Minibinder variants against a LytR/AlgR family response regulator from Runella

The target is a DNA-binding response regulator of the LytR/AlgR family from Runella, and the binder is a 63-residue minibinder.

Target sequence: MQTSLRPCSESAIYLNRNKTVIPFDKILRVEGRGNYTAFILRNSIQVLSSKTLSFYEPTLPSHFLKIRKGLIINCTYIVLPKYKRIKQIQMIDGVELEVARRQIFLVNQYLASWQVR

Starting binder sequence: MTIEELRAEFERHVNSDDFEKKMYELKEKAVELYKKAKNEKELDKAIDLFLEIQERAFEYLKQ

The predicted pose of the binder on its target:
Amino acid sequence: MQTSLRPCSESAIYLNRNKTVIPFDKILRVEGRGNYTAFILRNSIQVLSSKTLSFYEPTLPSHFLKIRKGLIINCTYIVLPKYKRIKQIQMIDGVELEVARRQIFLVNQYLASWQVR
Amino acid sequence: MTIEELRAEFERHVNSDDFEKKMYELKEKAVELYKKAKNEKELDKAIDLFLEIQERAFEYLKQ
Repeated sequence: MQTSLRPCSESAIYLNRNKTVIPFDKILRVEGRGNYTAFILRNSIQVLSSKTLSFYEPTLPSHFLKIRKGLIINCTYIVLPKYKRIKQIQMIDGVELEVARRQIFLVNQYLASWQVR
Repeated sequence: MTIEELRAEFERHVNSDDFEKKMYELKEKAVELYKKAKNEKELDKAIDLFLEIQERAFEYLKQ
């Protein structure tokens, strides 16, 4: 049984000098808040980091989708939309999120390819 | 409605002719259960059921 943390980057975000580990599957969405990043977890807790969203963005796996400036969502937890031209996304916690106008085409293409997977 | 009741409803409809009609309703009920969860165990069960329903809905839509 592996009792240590996994090697970095492939399954989790590491915070607080690696003392705090947030598995990707525990994250609903990631929000930029000025110079800080908020991780909105699936247990309703928010974890704040003093690093910017741009610091974390390249470490997130491909099912984390940027839908507007300062907002990246975990597509695992979206509610299946009834309409094809998605301008708003509902997440498992009931929150409705707007998709930026410039992102609508890309977001809809990504979600269509996700369904095919 | 309880997690167990929703799971039973899902299982009754997942391979039936009415799944297309039911799948959106089942997902919304799972969101309600997520919001009602009082502890990590209930939350994990609601999430697991949500994900099972979502996976089967995606499989249905691919055909």

All structures and binding effects described here were predicted in silico; none was measured.

1. The starting design was the first reference, and the first variant carried two mutations, Y34F in helix 2 and F50Y in helix 3. Tyr34 hydrogen-bonded through its side chain to the backbone of target Arg42 and lay against target Arg42, Ile92 and Asp93. Phe50 sat against target Tyr77, Val79 and Ile92. The variant scored far below the reference, which was kept. The model did not settle on a trustworthy docked arrangement, so there are no new contacts to compare. One possible reason is that F50Y brought a polar hydroxyl to a mostly hydrophobic contact, but the two mutations were not separated.

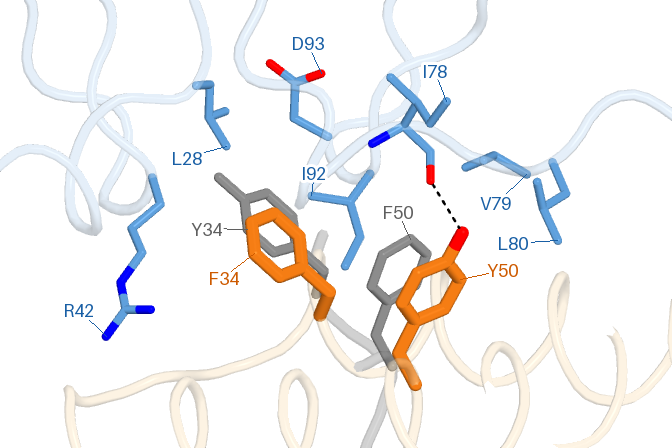
Close-up of Y34F and F50Y, with the old side chains in gray, the new ones in orange and target residues, including Arg42, Val79 and Ile92, in blue. These views use one predicted model apiece and draw its polar contacts as dashes; some don't hold up in repeat predictions, and the text doesn't count them.

2. The next variant combined K27F and K35E in helix 2 with L61I in helix 3. Lys27 packed against target Val79 and Leu80, Lys35 made only slight contact with target Asp93 and Gly94, and Leu61 rested on target Leu80. The calculation strongly disfavored the trio, and the reference stayed as it was. Again no reliable pose emerged. K35E may have contributed, since it put a negative charge near the negatively charged Asp93.

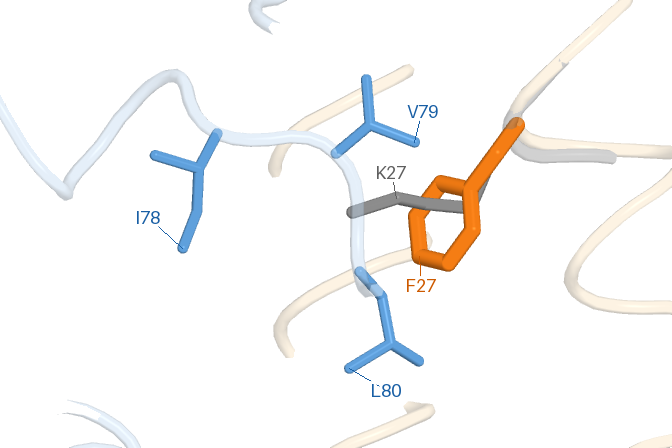
Close-up of K27F, laid onto the earlier design's pose, with target Ile78, Val79 and Leu80.

3. Two conservative mutations in helix 3 followed, I47V and E55D. Ile47 touched target Arg42 and Ile92, while Glu55 had no steady contact with the target. This variant was superior by the score and became the reference, carrying Val47 and Asp55 forward. Val47 kept Arg42 but lost Ile92, Asp55 still made no steady contact, and binder Lys62 came away from target Gln115. The modelled contacts shrank, so they do not explain the gain.

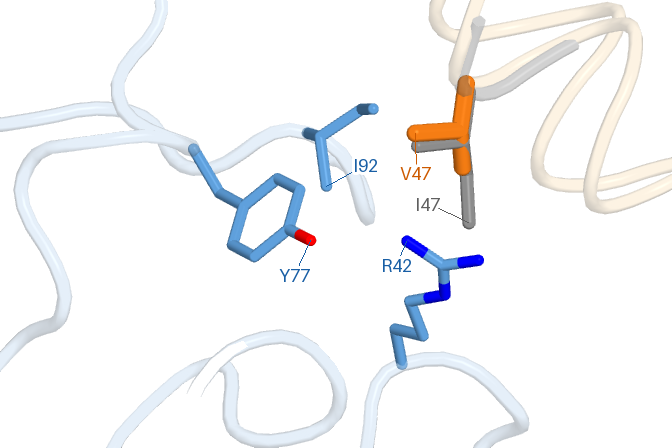
Close-up of I47V, with target Arg42, Tyr77 and Ile92.

4. This variant paired E28Q with Y34F, both in helix 2. Glu28 had no steady contact, and Tyr34 had the hydrogen bond and packing described above. The predicted effect was positive, so Gln28 and Phe34 joined the reference. Gln28 formed a hydrogen bond with target Gln90. Phe34 gave up the hydrogen bond to Arg42 but kept its packing on Arg42, Ile92 and Asp93. Elsewhere, Lys27 and Leu61 lost packing on Leu80, and Lys62 lost Val116. The new polar pairing at Gln28 may have helped, though neither mutation was tested alone.

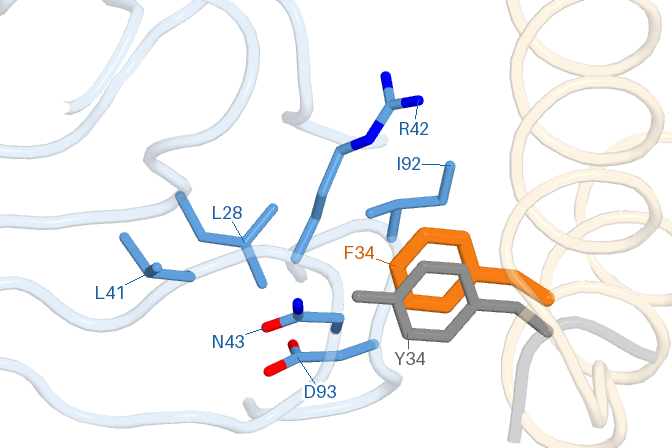
Close-up of Y34F, with target Arg42, Ile92 and Asp93 among the residues drawn.

5. Three positions changed together here: F34W in helix 2, and D44M and D55G in helix 3. Phe34 packed on target Arg42, Ile92 and Asp93, Asp44 formed salt bridges with target Lys26 and Arg42, and Asp55 grazed target Val116. By the score the variant was far inferior, and the reference did not change. The binder shifted on the target. Trp34 hydrogen-bonded to the backbone of Arg42 and packed on Ser44, Ile92 and Asp93, Met44 lay against Arg42 and Asn43, and Gly55 touched nothing steadily. Tyr24 gained Val79, Leu80 and Pro81, but Lys27, Lys35 and Glu40 each lost a contact. A likely factor is that methionine has no charge to offer Lys26 and Arg42.

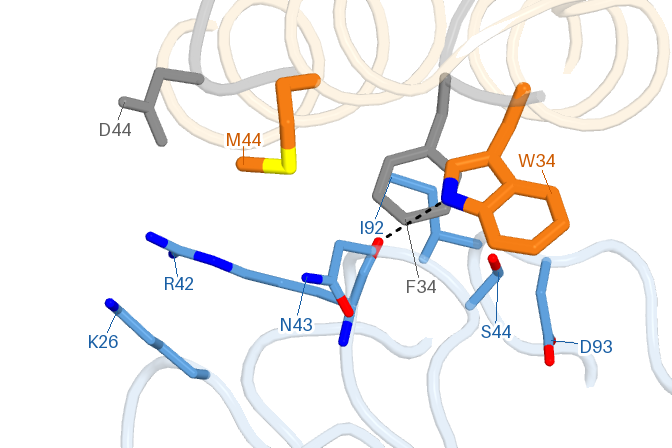
Close-up of F34W and D44M, with target Lys26, Arg42, Ile92 and Asp93 among the residues drawn.

6. L43W, Q54W and F58T all fell in helix 3. Leu43 packed on target Arg42 and Asn43. Gln54 used its side chain to hydrogen-bond to the backbone of target Ile78 and Leu80, and also packed on Val79 and Leu80. Phe58 sat against target Leu80 and Trp114. The variant scored far below the reference, which was retained. No dependable pose was found. Tryptophan is much bulkier than glutamine and lacks its amide group, which may be part of the cause.

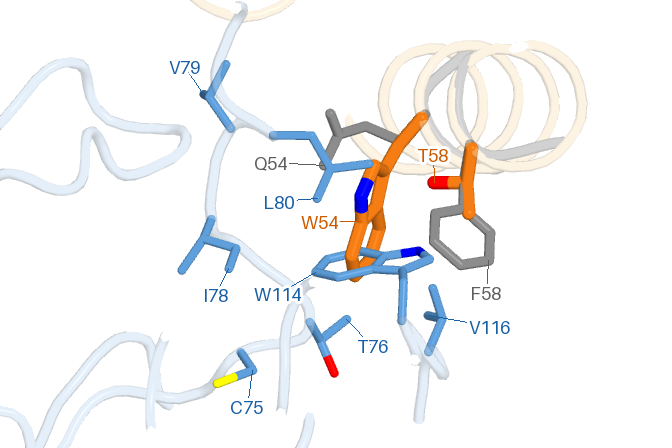
Close-up of Q54W and F58T, laid onto the earlier design's pose, with target Ile78, Leu80 and Trp114 among the residues drawn.

7. Lysine replaced an aromatic residue at two positions, through Y24K in helix 2 and F50K in helix 3. Tyr24 packed on target Lys82, and Phe50 on target Tyr77, Val79 and Ile92. The calculation disfavored the change, and the reference was kept. Lys24 had no steady contact. Lys50 hydrogen-bonded to the backbone of Thr76 and Ile78 and still touched Ile92, but lost Tyr77 and Val79. Glu40 gained a salt bridge with Arg42, while Gln54 lost both backbone hydrogen bonds and its packing on Val79. A charged side chain probably suits the hydrophobic surroundings of position 50 poorly.

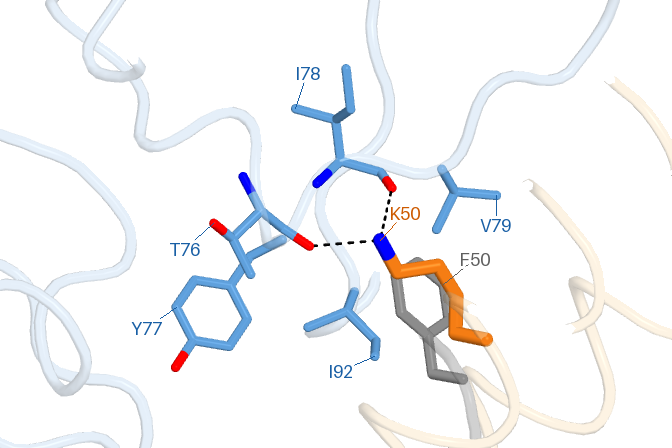
Close-up of F50K, with target Thr76, Tyr77, Ile78, Val79 and Ile92.

8. F34Y and V47I restored the starting residues at their positions, and Q54N was added to them. Phe34 packed on target Arg42, Ile92 and Asp93, Val47 touched Arg42, and Gln54 had its two backbone hydrogen bonds and packing on Val79 and Leu80. The predicted effect was negative, so the reference stood. Tyr34 regained its hydrogen bond to the Arg42 backbone and Ile47 regained Ile92, yet Asn54 kept only one hydrogen bond, to the Thr76 backbone. Tyr24 gained Pro81 and Leu51 gained Tyr77, while Glu40 lost its salt bridge with Lys26 and Leu43 its contact with Arg42. The shorter reach of asparagine may have mattered.

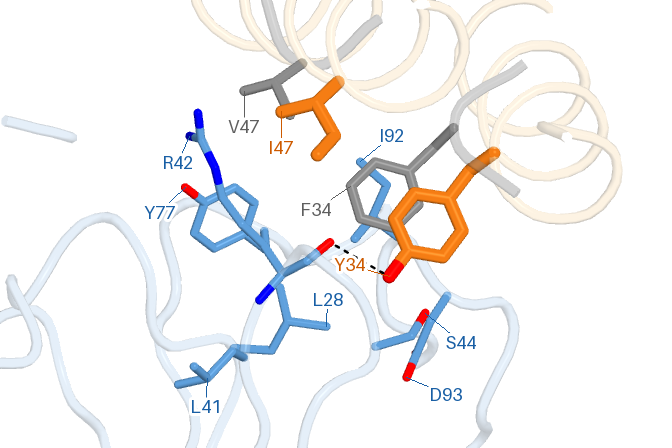
Close-up of F34Y and V47I, with target Arg42, Ile92 and Asp93 among the residues drawn.

9. This variant joined K27R in helix 2 to Q54D in helix 3. Lys27 packed on target Val79 and hydrogen-bonded to the backbone of Leu80, and Gln54 had the contacts already described. It was inferior by the score, and the reference remained. Arg27 packed on Val79 and Leu80 without the hydrogen bond. Asp54 turned to a salt bridge with target Arg117, and Glu40 exchanged its salt bridge with Lys26 for a hydrogen bond with Asn43. Aspartate is shorter than glutamine and has no amide, so the new salt bridge perhaps did not make up for the lost backbone contacts.

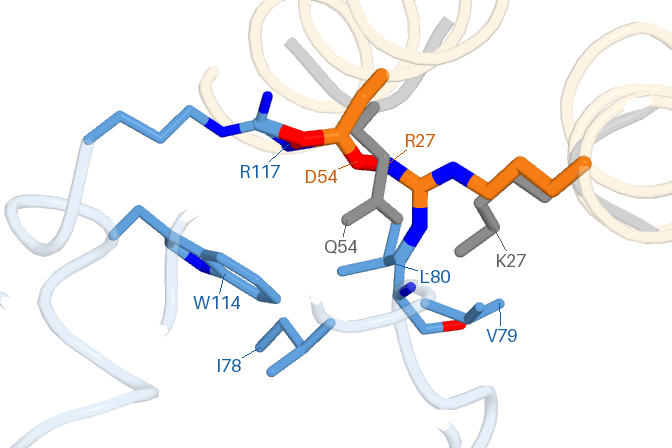
Close-up of Q54D and K27R, with target Ile78, Val79, Leu80, Trp114 and Arg117.

10. K35Q in helix 2 was tried with F50L in helix 3. Lys35 packed on target Asp93, and Phe50 on Tyr77, Val79 and Ile92. The score fell far below that of the reference, which was kept. The model gave no pose worth reading for contacts. Leucine is hydrophobic but smaller than phenylalanine and not aromatic, so it may have filled the contact less well.

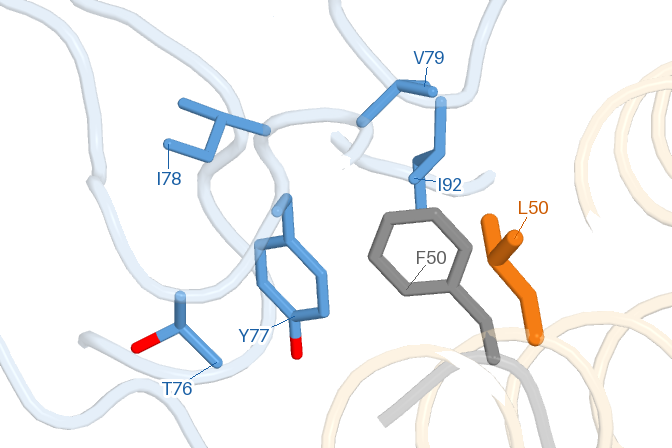
Close-up of F50L, with target Thr76, Tyr77, Ile78, Val79 and Ile92.

11. F50L appeared again, now with V31M in helix 2 and L51V in helix 3. Val31 packed on target Ile92, Leu51 on target Thr76, and Phe50 as before. The calculation strongly disfavored this variant too, leaving the reference in place. No confident arrangement was available. All three replacements are hydrophobic, which suggests that side-chain size and shape matter here as well as greasiness.

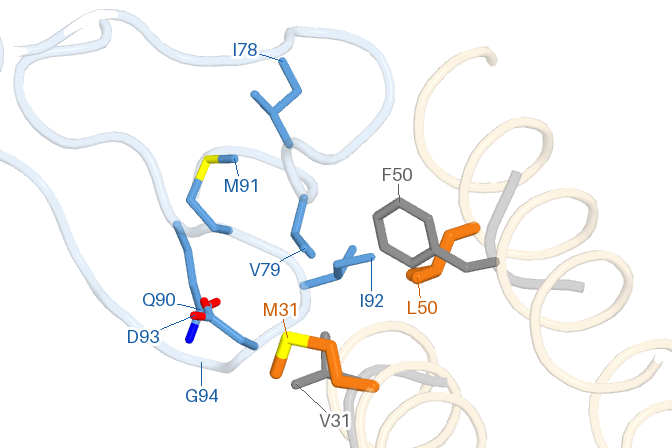
Close-up of V31M and F50L, with target Val79, Ile92 and Asp93 among the residues drawn.

12. V31L in helix 2 was combined with F50Y in helix 3. Val31 lay against target Ile92, and Phe50 against Tyr77, Val79 and Ile92. The predicted effect was strongly negative, and the reference was unchanged. Without a reliable pose the cause stays open, though the added hydroxyl at position 50 is again a plausible contributor.

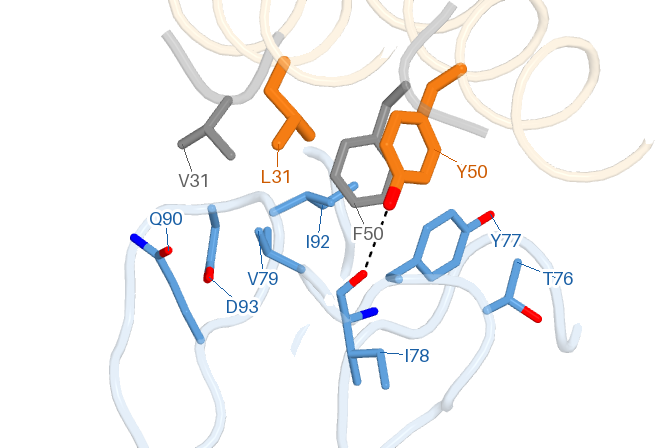
Close-up of F50Y and V31L, with target Tyr77, Val79 and Ile92 among the residues drawn.

13. Both mutations here replaced an aromatic residue with an aliphatic one: Y24L in helix 2 and F50I in helix 3. Tyr24 packed on target Lys82, and Phe50 on its usual three residues. The variant was far inferior by the score, so the reference was retained. The docked pose was again unreliable. Losing two aromatic rings at once may explain this, but not which loss mattered more.

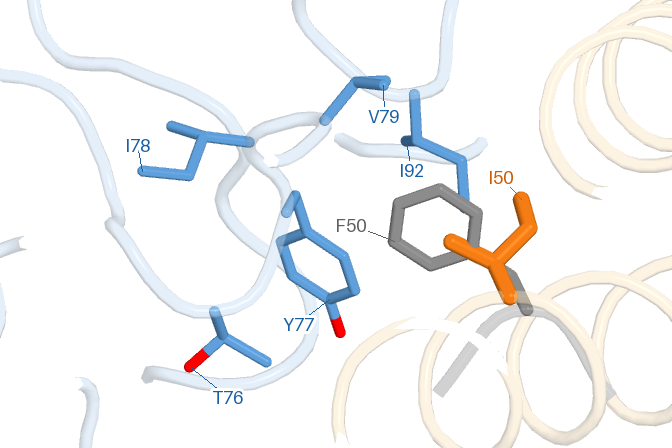
Close-up of F50I, laid onto the earlier design's pose, with target Thr76, Tyr77, Ile78, Val79 and Ile92.

14. Histidine went in twice, as Q28H in helix 2 and E40H in helix 3. Gln28 hydrogen-bonded to target Gln90, and Glu40 formed a salt bridge with target Lys26. This variant scored far below the reference, which stayed. Neither histidine made steady contact; Lys27 gained packing on Leu80, and Gln54 lost Val79. Histidine cannot supply the negative charge that glutamate offered Lys26, a probable part of the loss.

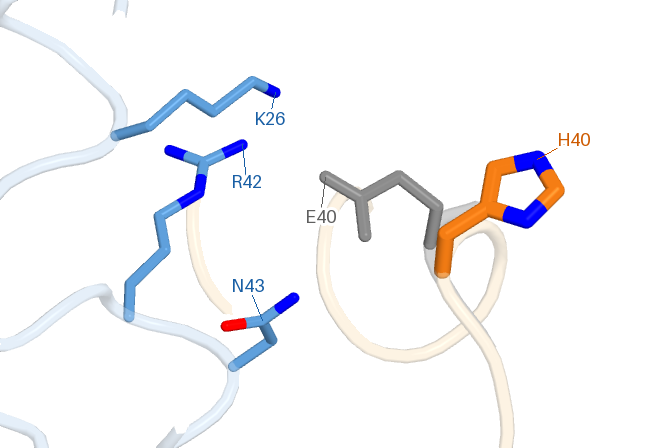
Close-up of E40H, with target Lys26, Arg42 and Asn43.

15. K27N in helix 2 came with D44P and L51I in helix 3. Lys27 packed on target Val79 and hydrogen-bonded to the Leu80 backbone, Asp44 bridged Lys26 and Arg42, and Leu51 packed on Thr76. The calculation disfavored the set, and the reference was kept. Asn27 kept only Val79, Pro44 touched nothing steadily, and Ile51 grazed Thr76. Met23 and Tyr24 gained Leu80 and Phe50 gained Ile78, whereas Glu40 lost Lys26, Leu43 lost Arg42 and Gln54 lost one backbone hydrogen bond. As with D44M, the missing negative charge is a reasonable suspect.

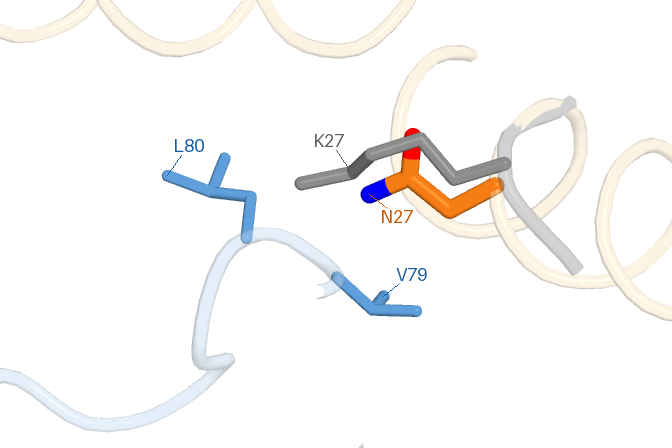
Close-up of K27N, with target Val79 and Leu80.

16. F34M in helix 2 and F58L in helix 3 each removed a ring. Phe34 packed on target Arg42, Ile92 and Asp93, and Phe58 on target Leu80 and Trp114. The predicted effect was negative, and the reference held. Met34 kept only Ile92, while Leu58 exchanged Trp114 for Gln115. Lys27, Lys35 and Phe50 also lost contacts with Val79, Asp93 and Tyr77 respectively. Aromatic side chains seem to cover these two places better.

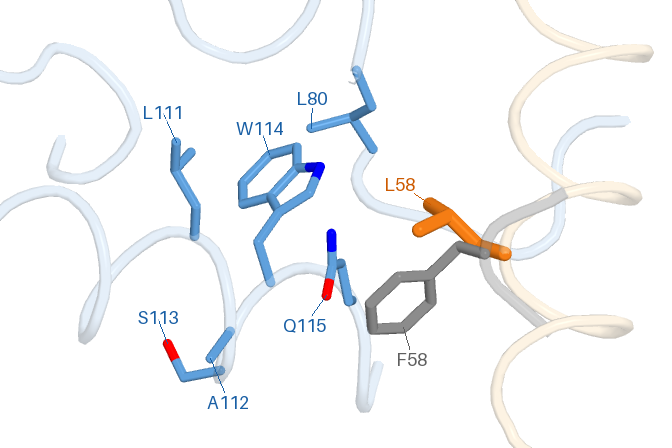
Close-up of F58L, with target Leu80, Trp114 and Gln115 among the residues drawn.

17. S16T in the loop before helix 2 was combined with K27A in helix 2 and L51I in helix 3. Ser16 made no steady contact, Lys27 had its packing on target Val79 and hydrogen bond to the Leu80 backbone, and Leu51 packed on Thr76. The variant was superior by the score, and Thr16, Ala27 and Ile51 entered the reference. Thr16 still touched nothing, Ala27 only grazed Val79, and Ile51 held Thr76. Leu61 gained Leu80, while Gln54 lost its hydrogen bond to the Ile78 backbone and its packing on Leu80. These contacts do not clearly account for the gain, and the three mutations were not separated.

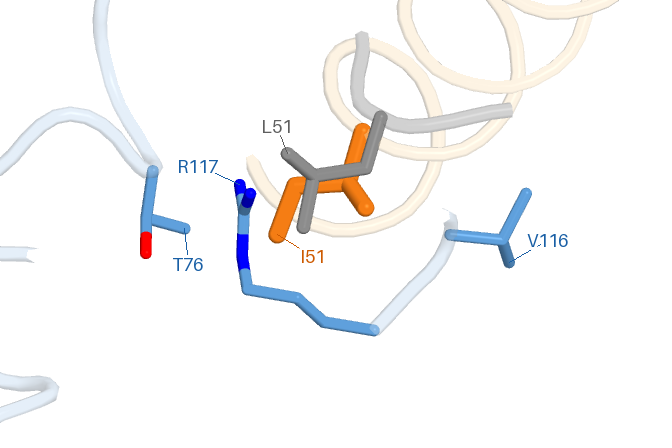
Close-up of L51I, with target Thr76, Val116 and Arg117.

This was the overall best design. It carries S16T, K27A, E28Q, Y34F, I47V, L51I and E55D, and it scores far above the starting design.

Final binder sequence: MTIEELRAEFERHVNTDDFEKKMYELAQKAVELFKKAKNEKELDKAVDLFIEIQDRAFEYLKQ

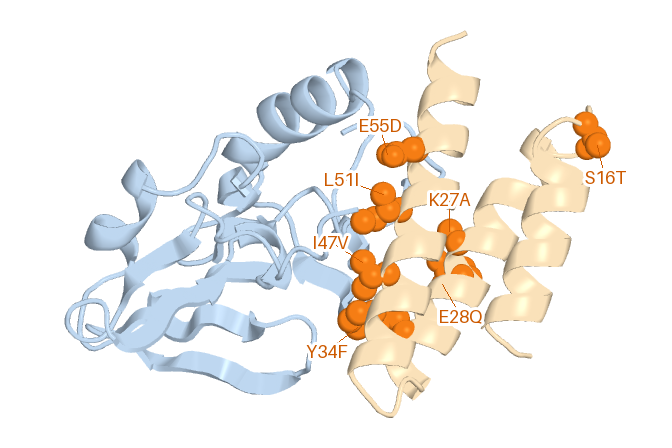
The whole final complex, with the target in pale blue, the binder in pale orange and the side chains that differ from the start as orange spheres.

What this target wants from a binder

The predictions favor a hydrophobic, largely aromatic core facing target Tyr77, Val79, Leu80, Ile92 and Trp114. Position 50 is the most consistent case: Phe was kept, while Tyr, Leu, Ile and Lys all appeared in losing variants, though always with other mutations. Phe also looks best at 34 and 58, and Tyr at 24. At 34 the hydrogen bond of Tyr appears dispensable, since Phe was part of a winning pair. Val at 31 is a sensible choice against Ile92, as the larger Leu and Met came only in losing sets.

Around this core, charge should complement the target. An acid at 44 faces Arg42 and sometimes Lys26, Glu40 can also reach Lys26, and Lys35 lies by Asp93. Variants that removed these charges all lost, but none tested one alone. Gln54 is worth keeping for its side-chain hydrogen bonds to the target backbone, and Gln28 for its pairing with Gln90.

Some positions are more tolerant. Val47, Ala27 and Ile51 all sit in the best design, although Ile51 also occurred in a losing set. What the predictions warn against is polar or undersized replacements at 50, loss of the acid at 44, and bulky or shortened side chains at 54. Because every variant combined mutations, these remain tendencies rather than isolated effects.